The starting design is a helical minibinder of 67 residues, modelled against the L-rhamnose operon regulatory protein of Enterobacteriaceae, or possibly a single domain of it.

Target sequence: MTVLHSVDFFPSGKAPVAIEPRLPQAAFPEHHHDFHEIVIVEHGTGIHVFNGQPYTISGGTVCFVRDHDRHLYEHTDNLCLTNVLWRSPDAFQFLAGLDQLLPQEQDGYYPSHWRVNQSVLQQVRQLVGLMERAGDGMDAPAVANREILFMQLLVLLRRSSLNGRRDQ

Starting design: MEEALDALRADPQVRALAEDFADNGGRTDYAYLARLWHAFKKDFPQYTRTEFDELFLRVAKEIEAAR

Backbone model:
């Protein structure tokens, strides 16, 4: 099984967040990694097999991958996505309580995937763009700025997940 | 941008990975690509990761077209 290591993806090895686009994402074998990942599907389609469960994914799909989850991609068709990687809650200097913004396992069920509409996806693209342009400086204001942007992303995605539940 | 793209075209590590990308339908060693990005940004700090990936894809497409 393929293992992806945080040392390869984070700019200084200390930065808590990294951006990994896949433009496109080809079919890829089952893997896991020692970091957390938010998968944001920009467009295209594919099958995301997550801990043995297949999910059809398309533009607007969001998936929160924990540092122990295993997943693969297959049957991809021009699948373009952005991965927002993050190391762990204790890697952040200015943010606390991040676990309260993450999907939580309840009764053995982990709500890993949901969808956002085009308006929300556009806001996500704007945030990711700001995160990419924020650079990788390690001074306190630079670190704080990147952490604020990541927090904004979490809030936006969490609110979109709650809206979906209310639409019963 | 032409200067950055020409640097990627000339780099044997970039070319080797771009050949692998082209040969395997876009599947690549993403850890190695990330390392190439970190080296690239030292020389071309004005670029984002997304822009680097777009340039890399252009090199891979050029290699594919030349076959």
């Amino acid at each position: 099984m393929t293992v992806l290591h945080s040392v390869d993806f984070f700019p200084s090895g200390k930065a808590p967040v990294a951006i990994e686009p896949r433009l496109p994402q080809a079919a890829f074998p089952e893997h896991h990694h020692d970091f957390h990942e938010i998968v944001i599907v920009e467009h295209g389609t594919g099958i995301h097999v997550f801990n043995g469960q297949p999910y059809t994914i398309s533009g607007g799909t969001v998936c929160f991958v924990r540092d122990h989850d295993r997943h693969l991609y297959e049957h991809t068709d021009n699948l373009c996505l952005t991965n927002v990687l993050w190391r762990s809650p204790d890697a952040f200097q200015f943010l606390a309580g991040l676990d309260q913004l993450l999907p939580q396992e309840q009764d053995g069920y982990y709500p890993s995937h949901w969808r956002v509409n085009q308006s929300v996806l556009q806001q996500v693209r704007q945030l990711v763009g700001l995160m990419e342009r924020a650079g990788d400086g390690m001074d306190a204001p630079a670190v704080a700025n990147r952490e604020i942007l990541f927090m904004q992303l979490l809030v936006l995605l969490r609110r979109s997940s709650l809206n979906g539940r209310r639409d019963q | 941008m032409e200067e950055a793209l020409d640097a990627l075209r000339a780099d044997p590590q970039v070319r080797a990975l771009a050949e692998d990308f082209a040969d395997n339908g876009g599947r690549t060693d993403y850890a190695y690509l990330a390392r190439l990005w970190h080296a690239f940004k030292k020389d071309f700090p004005q670029y984002t990761r997304t822009e680097f990936d777009e340039l890399f894809l252009r090199v891979a497409k050029e290699i594919e077209a030349a076959r």

All structures and binding outcomes here are computer predictions, with nothing measured in the laboratory.

The binder sits mainly on its third and fourth helices. From helix 3, Y30 lies against the target's F9, R22 and F28 and hydrogen-bonds to Q25, while A31, A34, R35 and H38 cover the target's D8, F9 and P11. Binder K41 pairs with target D136. Around the start of helix 4, T48, R49, T50 and D53 meet the target's strand at E20 and P21 and its helix at E132 and R133.

Each mutant is made from the best design so far, called the template. Substituted positions always belong to the binder.

## Mutant 1

The substitutions are G to F at position 26 and T to H at position 48, both in loops. G26 grazes the target's A26, and T48 rests on its E132 and R133.

The predicted effect is strongly negative, and no reliable binding pose emerges. The first loop may need glycine's flexibility, or histidine may be too bulky beside the target's helix.

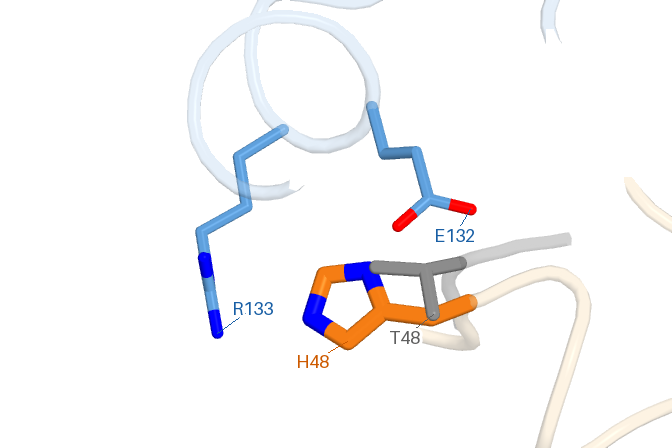
T to H at position 48, with the old side chain in gray, the new one in orange and target E132 and R133 in blue. These views use one predicted model apiece and draw its polar contacts as dashes; only those that persist from model to model count as bonds in the text.

## Mutant 2

This mutant has R to E at position 35 and D to S at position 53. R35 forms a salt bridge with target D8, and D53 touches target P21.

The predicted effect is neutral, so the template stays. E35 has no stable partner and S53 only brushes target P21 and L23. Binder F21 now meets target P24 and the R49 backbone bonds to target E132, which may offset the losses.

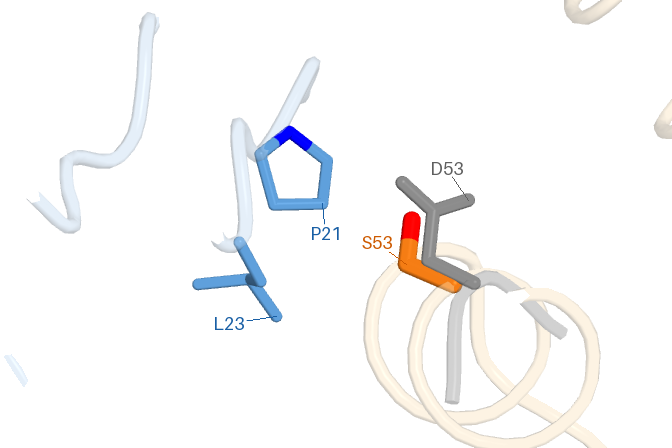
D to S at position 53, beside target P21 and L23.

## Mutant 3

Here A to V at position 22 accompanies D to E at position 53. Binder A22, in helix 2, has no lasting target contact, while D53 lies on target P21.

The pair has a positive predicted effect and becomes the template. V22 stays off the target, but E53 reaches both P21 and L23, and binder L57 also settles on L23. The R49 backbone bond to target E132 appears too. Glutamate's extra methylene plausibly covers more of this nonpolar patch, although valine could contribute through the binder's fold.

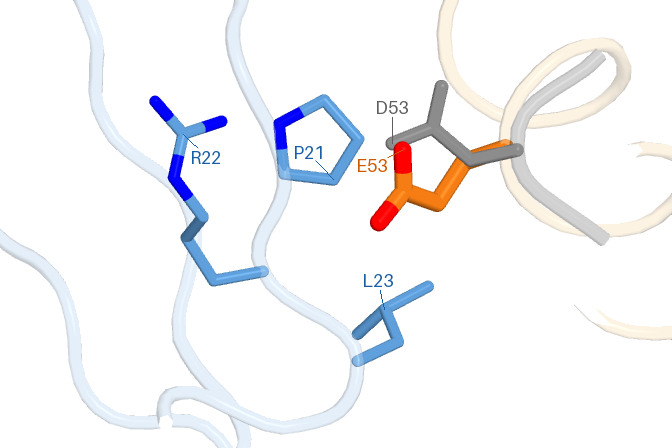
D to E at position 53, with target P21, R22 and L23.

## Mutant 4

The changes are R to I at position 27 and A to T at position 31. R27 extends from a loop onto target F28 and P29, and A31 fits against target D8 and F9.

The predicted effect is negative, and neither is kept. I27 loses touch with the target and T31 retains only D8. Around target L23, binder E53 and E54 gain contacts while L57 loses its own. Isoleucine may lack arginine's reach, or branched threonine may fit poorly in a tight space.

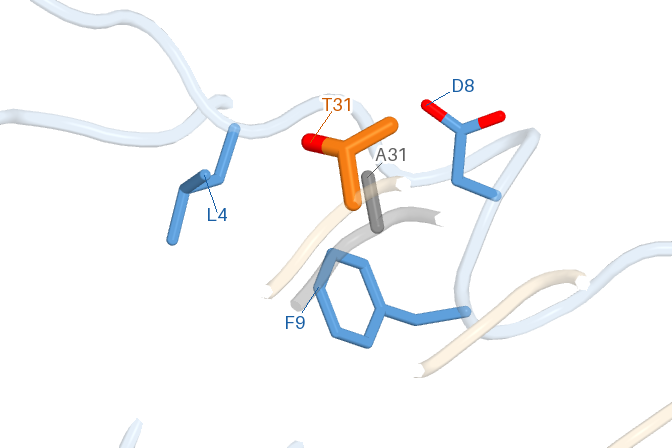
A to T at position 31, near target L4, D8 and F9.

## Mutant 5

R to H at position 27 comes with T to A at position 50. R27 covers target F28 and P29, while T50 hydrogen-bonds to target E132 through both backbone and side chain.

Together they have a large negative predicted effect. H27 makes no steady contact, A50 keeps only the backbone bond, and binder E53 leaves target P21 and L23. Losing the threonine hydroxyl is a plausible cost, but it cannot be separated from losing the arginine.

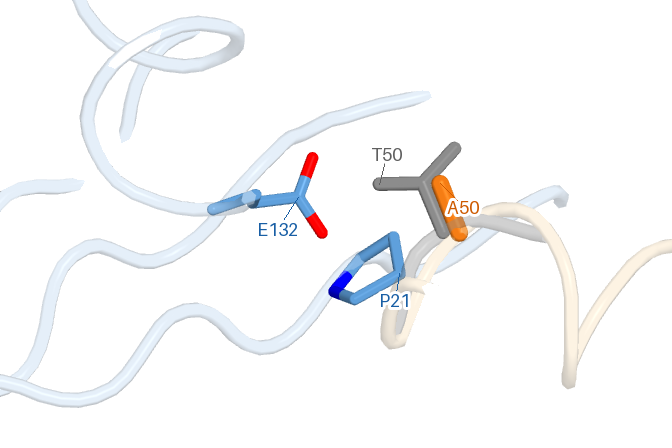
T to A at position 50, with target P21 and E132.

## Mutant 6

This pair is F to Y at position 21 and E to D at position 51. Binder F21 skims target P24, and in this template E51 forms a salt bridge with target R133.

The prediction is essentially unchanged, and the template stands. Y21 skims P24 in the same way, while the shorter D51 loses the bridge, suggesting that this charge pair contributes little.

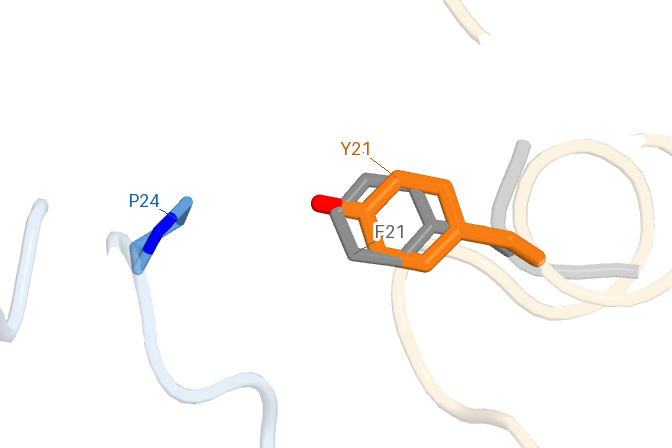
F to Y at position 21, next to target P24.

## Mutant 7

Helix 3 receives Y to I at position 30 and A to S at position 31. Y30 lies against target R22 and F28, and A31 against target D8 and F9.

With a neutral predicted effect, neither is adopted. I30 keeps both partners, S31 touches only D8, and binder R27 slips off target F28. An aliphatic side chain can apparently supply much of the packing that tyrosine provides here.

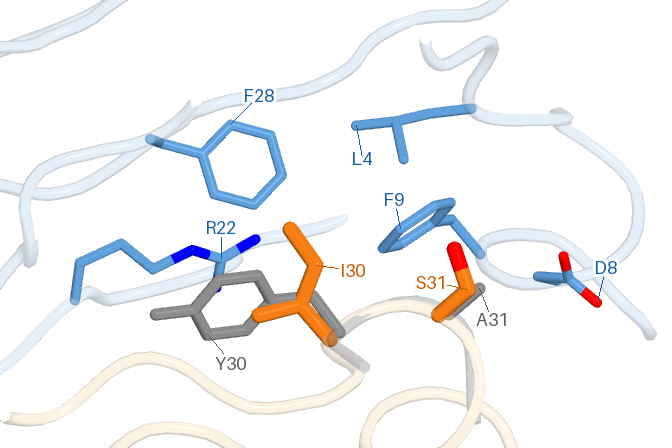
Y to I at position 30 and A to S at position 31, among target L4, D8, F9, R22 and F28.

## Mutant 8

The substitutions are R to F at position 35 and E to Q at position 53. R35 lies along target D8 in a salt bridge, and E53 covers target P21 and L23.

The predicted effect is sharply negative. F35 finds no partner and binder A31 loses target F9, while Q53 keeps glutamate's contacts. Mutant 2 tolerates losing both the bridge and the charge at 53, so those losses are an incomplete explanation. The bulky phenyl ring may disturb how helix 3 sits.

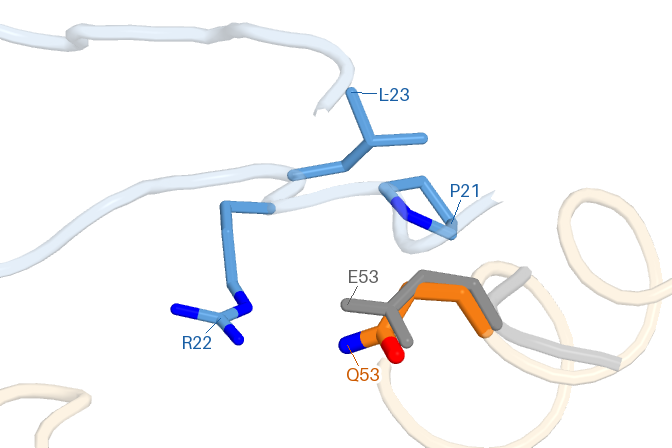
E to Q at position 53, facing target P21, R22 and L23.

## Mutant 9

Helix 4 takes R to A at position 49 and L to I at position 57. R49 forms a salt bridge with target E20, rests on P21 and bonds through its backbone to E132, though it also lies near the target's positively charged R22. L57 contacts target L23.

A strongly negative predicted effect follows. A49 retains only P21 and I57 scarcely reaches L23, although binder E53 gains a bond to the L23 backbone. Arginine's pairing with E20 may well outweigh any repulsion from R22, but looser packing at 57 could also matter.

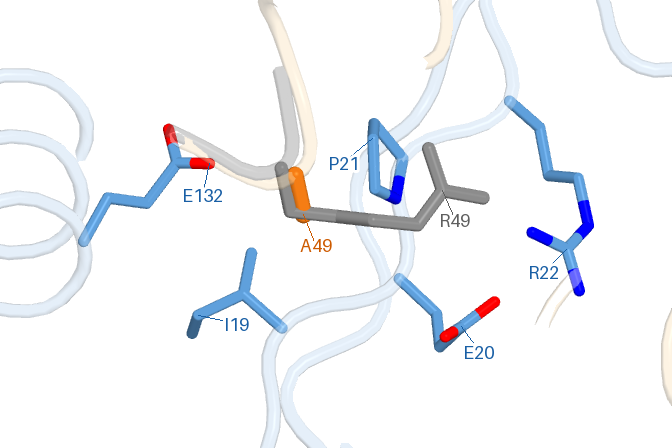
R to A at position 49, with target I19, E20, P21, R22 and E132.

## Mutant 10

R to M at position 49 is combined with T to V at position 50. These neighbours supply the salt bridge to target E20 and the hydrogen bonds to target E132.

The predicted effect is heavily negative, and the binder cannot be placed with confidence. Methionine and valine roughly preserve shape while removing a charge and a hydroxyl, which suggests that this site depends on polar chemistry.

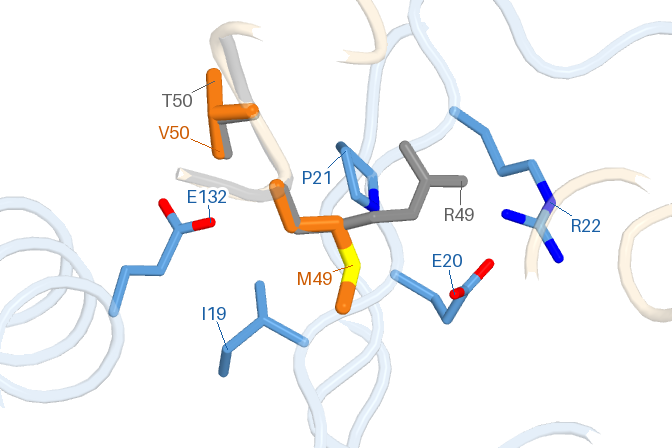
R to M at position 49 and T to V at position 50, laid onto the template's pose beside target I19, E20, P21, R22 and E132.

## Mutant 11

This mutant carries F to R at position 21 and A to G at position 31. F21 lightly touches target P24, and A31 sits against target D8 and F9.

The predicted effect is positive, and both substitutions enter the template. R21 still only grazes P24, and G31 touches D8 and F9 more faintly than alanine does. The contacts do not explain the gain.

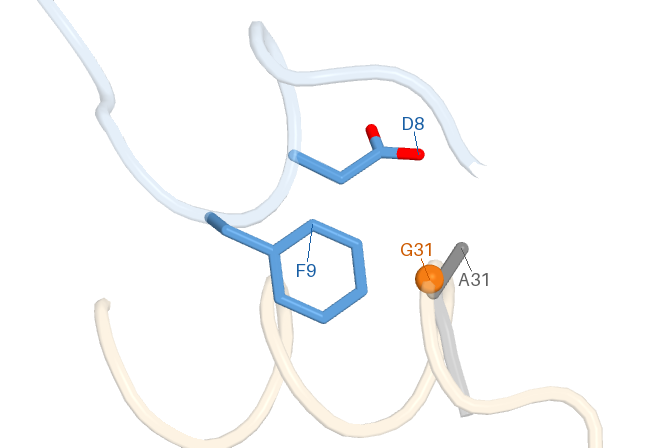
A to G at position 31, opposite target D8 and F9.

## Mutant 12

The changes are E to L at position 54 and L to M at position 57. E54 has no regular target partner, while L57 leans on target L23.

The predicted effect is neutral, leaving the template as it is. L54 now meets L23, and M57 brushes L23 and P24. Binder Y30 bonds to target Q25, E53 bonds to the L23 backbone, and A34 reaches target D8. One leucine may simply take over from another, and the added contacts bring no clear benefit.

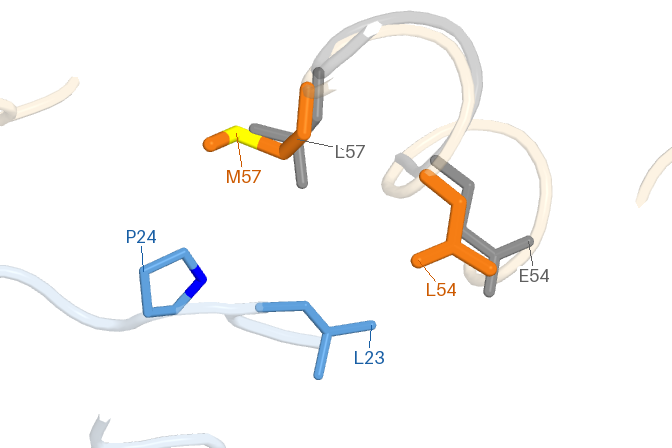
L to M at position 57 and E to L at position 54, around target L23 and P24.

## Mutant 13

H to L at position 38 joins R to Q at position 49. H38 rests on target P11 and bonds to the backbone of F9, while R49 engages target E20, P21 and E132.

The result is a large negative predicted effect, with no dependable pose. Glutamine is polar but cannot form a salt bridge, consistent with a need for positive charge at 49. Leucine's inability to make histidine's hydrogen bond may contribute as well.

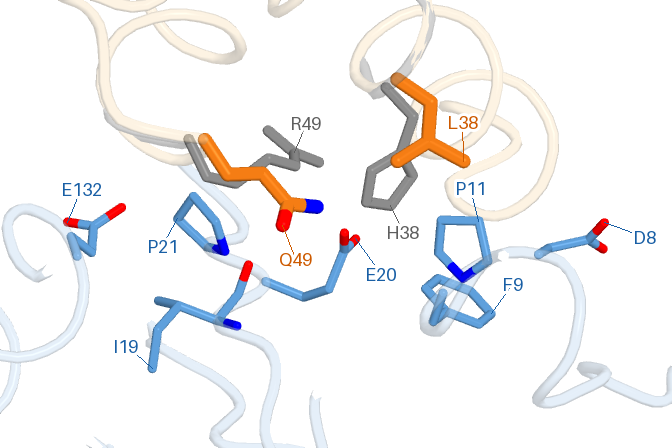
R to Q at position 49 and H to L at position 38, laid onto the template's pose with target D8, F9, P11, I19, E20, P21 and E132.

## Mutant 14

Here Y to L at position 32 is paired with L to M at position 57. Y32, in helix 3, makes no steady target contact, and L57 lies on target L23.

This time the predicted effect is positive, and the mutant becomes the template. L32 remains off the target and M57 only skims L23 and P24. Binder R21 gains a hydrogen bond to the target's P24 backbone, Y30 bonds to target Q25, and A34 meets target D8. Since M57 also appears in the neutral mutant 12, L32 may be helping indirectly, perhaps by adjusting how the helices pack.

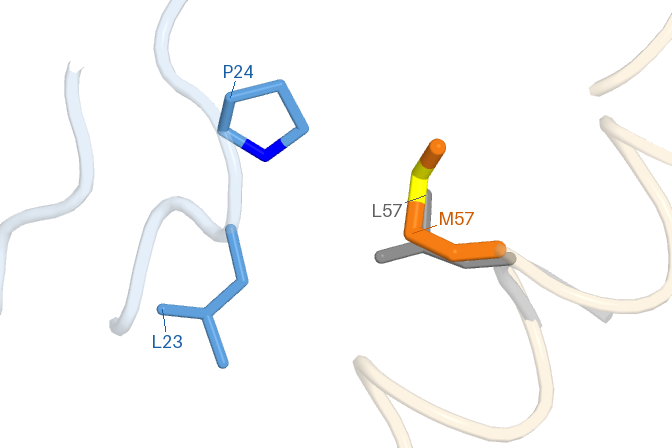
L to M at position 57, beside target L23 and P24.

## Mutant 15

The substitutions are R to K at position 21 and Y to D at position 30. R21 bonds to the target's P24 backbone, while Y30 covers target R22 and F28 and bonds to Q25.

Their predicted effect is strongly negative. K21 loses contact, and D30 forms a salt bridge with R22 but gives up F28 and Q25. Given that isoleucine is tolerated at 30, the new charge pair probably cannot replace nonpolar bulk, though lysine may share the blame.

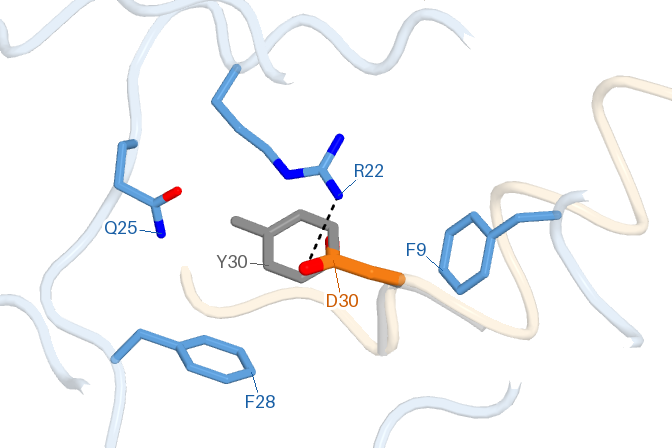
Y to D at position 30, among target F9, R22, Q25 and F28.

## Mutant 16

Helix 4 receives E to Y at position 53 and M to F at position 57. E53 spans target P21 and L23 and bonds to the L23 backbone, while M57 grazes L23 and P24.

The predicted effect is markedly negative. Y53 leaves L23 for target E20 and P21, hydrogen-bonding to E20, and F57 lies on L23. Binder Y30 exchanges target Q25 and F28 for backbone bonds to L23 and P24, and binder R21 loses its bond. The rings seem to push the binder into a less favorable position.

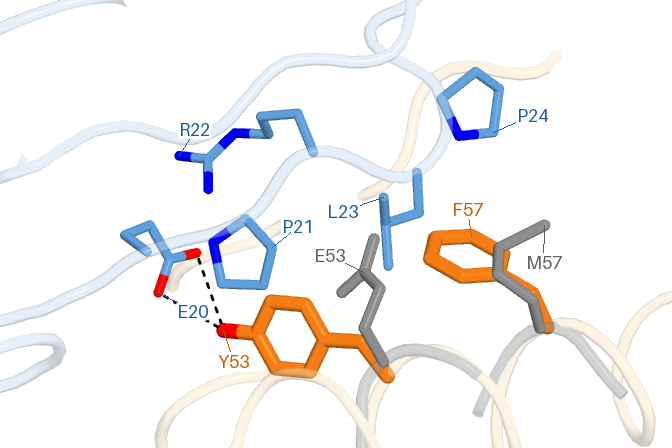
E to Y at position 53 and M to F at position 57, along target E20, P21, R22, L23 and P24.

## Mutant 17

Y to F at position 30 comes with R to M at position 49. Y30 contacts target R22, Q25 and F28, and R49 holds the salt bridge to target E20.

The predicted effect is strongly negative, with no trustworthy pose to inspect. Position 30 manages without a hydroxyl in mutant 7, so the loss of arginine is the likelier cause.

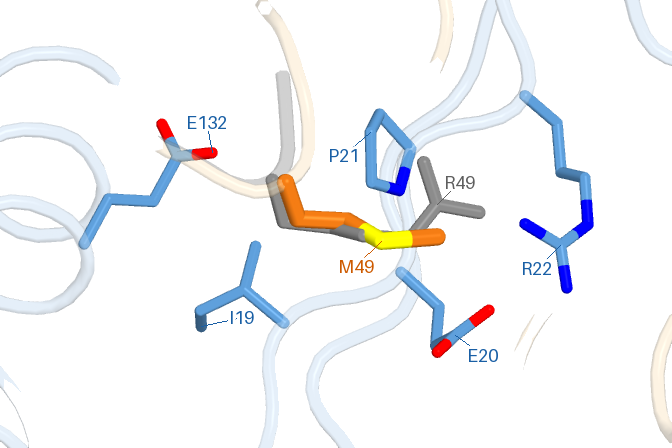
R to M at position 49, with target I19, E20, P21, R22 and E132.

## Mutant 18

This mutant has H to W at position 38 and E to Y at position 53. H38 touches target P11, and E53 lies across target P21 and L23, bonding to the latter's backbone.

The pair has a large negative predicted effect. W38 keeps P11 and bonds to the target's D8 backbone, but binder A34 and R35 lose their packing on D8, and Y30 its bond to target Q25. Y53 again abandons L23 for E20. The repeated shift suggests that tyrosine fits poorly here, although it is never tested alone.

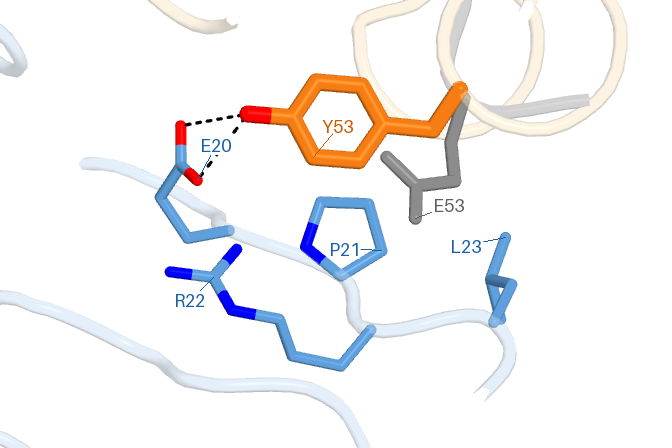
E to Y at position 53, against target E20, P21, R22 and L23.

## What the target wants

The best design is mutant 14, predicted to be far better than the start and to form a confidently modelled interface. It carries R21, V22, G31, L32, E53 and M57.

Final design: MEEALDALRADPQVRALAEDRVDNGGRTDYGLLARLWHAFKKDFPQYTRTEFEELFMRVAKEIEAAR

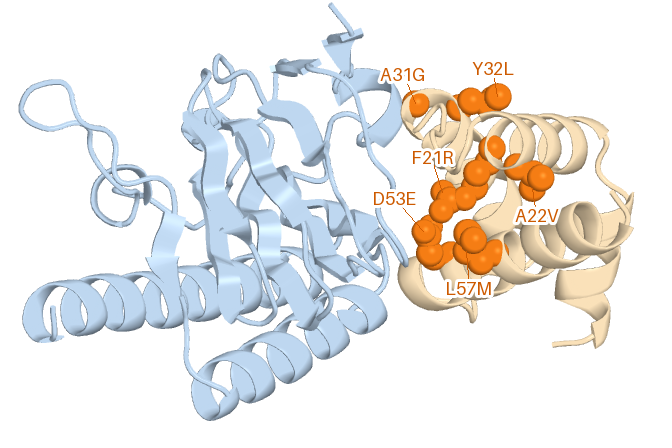
The whole final complex, with the target in pale blue, the binder in pale orange and side chains that differ from the start as orange spheres.

The predictions most consistently favor arginine at binder position 49, paired with target E20 and lying on P21. Every mutant that replaces it fares far worse, although each also carries another substitution. Beside it, they favor keeping T48 against the target's helix and T50 hydrogen-bonded to E132. At position 53 the preferred residue is glutamate, which spans target P21 and L23 and can bond to the backbone there.

On helix 3, the predictions favor a sizeable, largely nonpolar side chain at 30, such as tyrosine or isoleucine, against target R22 and F28. They also favor a small residue at 31 and keeping histidine at 38 over target P11. Arginines at 21 and 27 suit the target's loop from P24 to P29. The salt bridges from positions 35 and 51 look dispensable, while positions off the interface, such as 22 and 32, may help indirectly.

The changes to avoid, as far as paired substitutions can show, are removing the charge at 49 or the hydroxyl at 50, shortening R27, placing aspartate at 30, and introducing bulkier rings at 26, 35, 38, 48 or 53.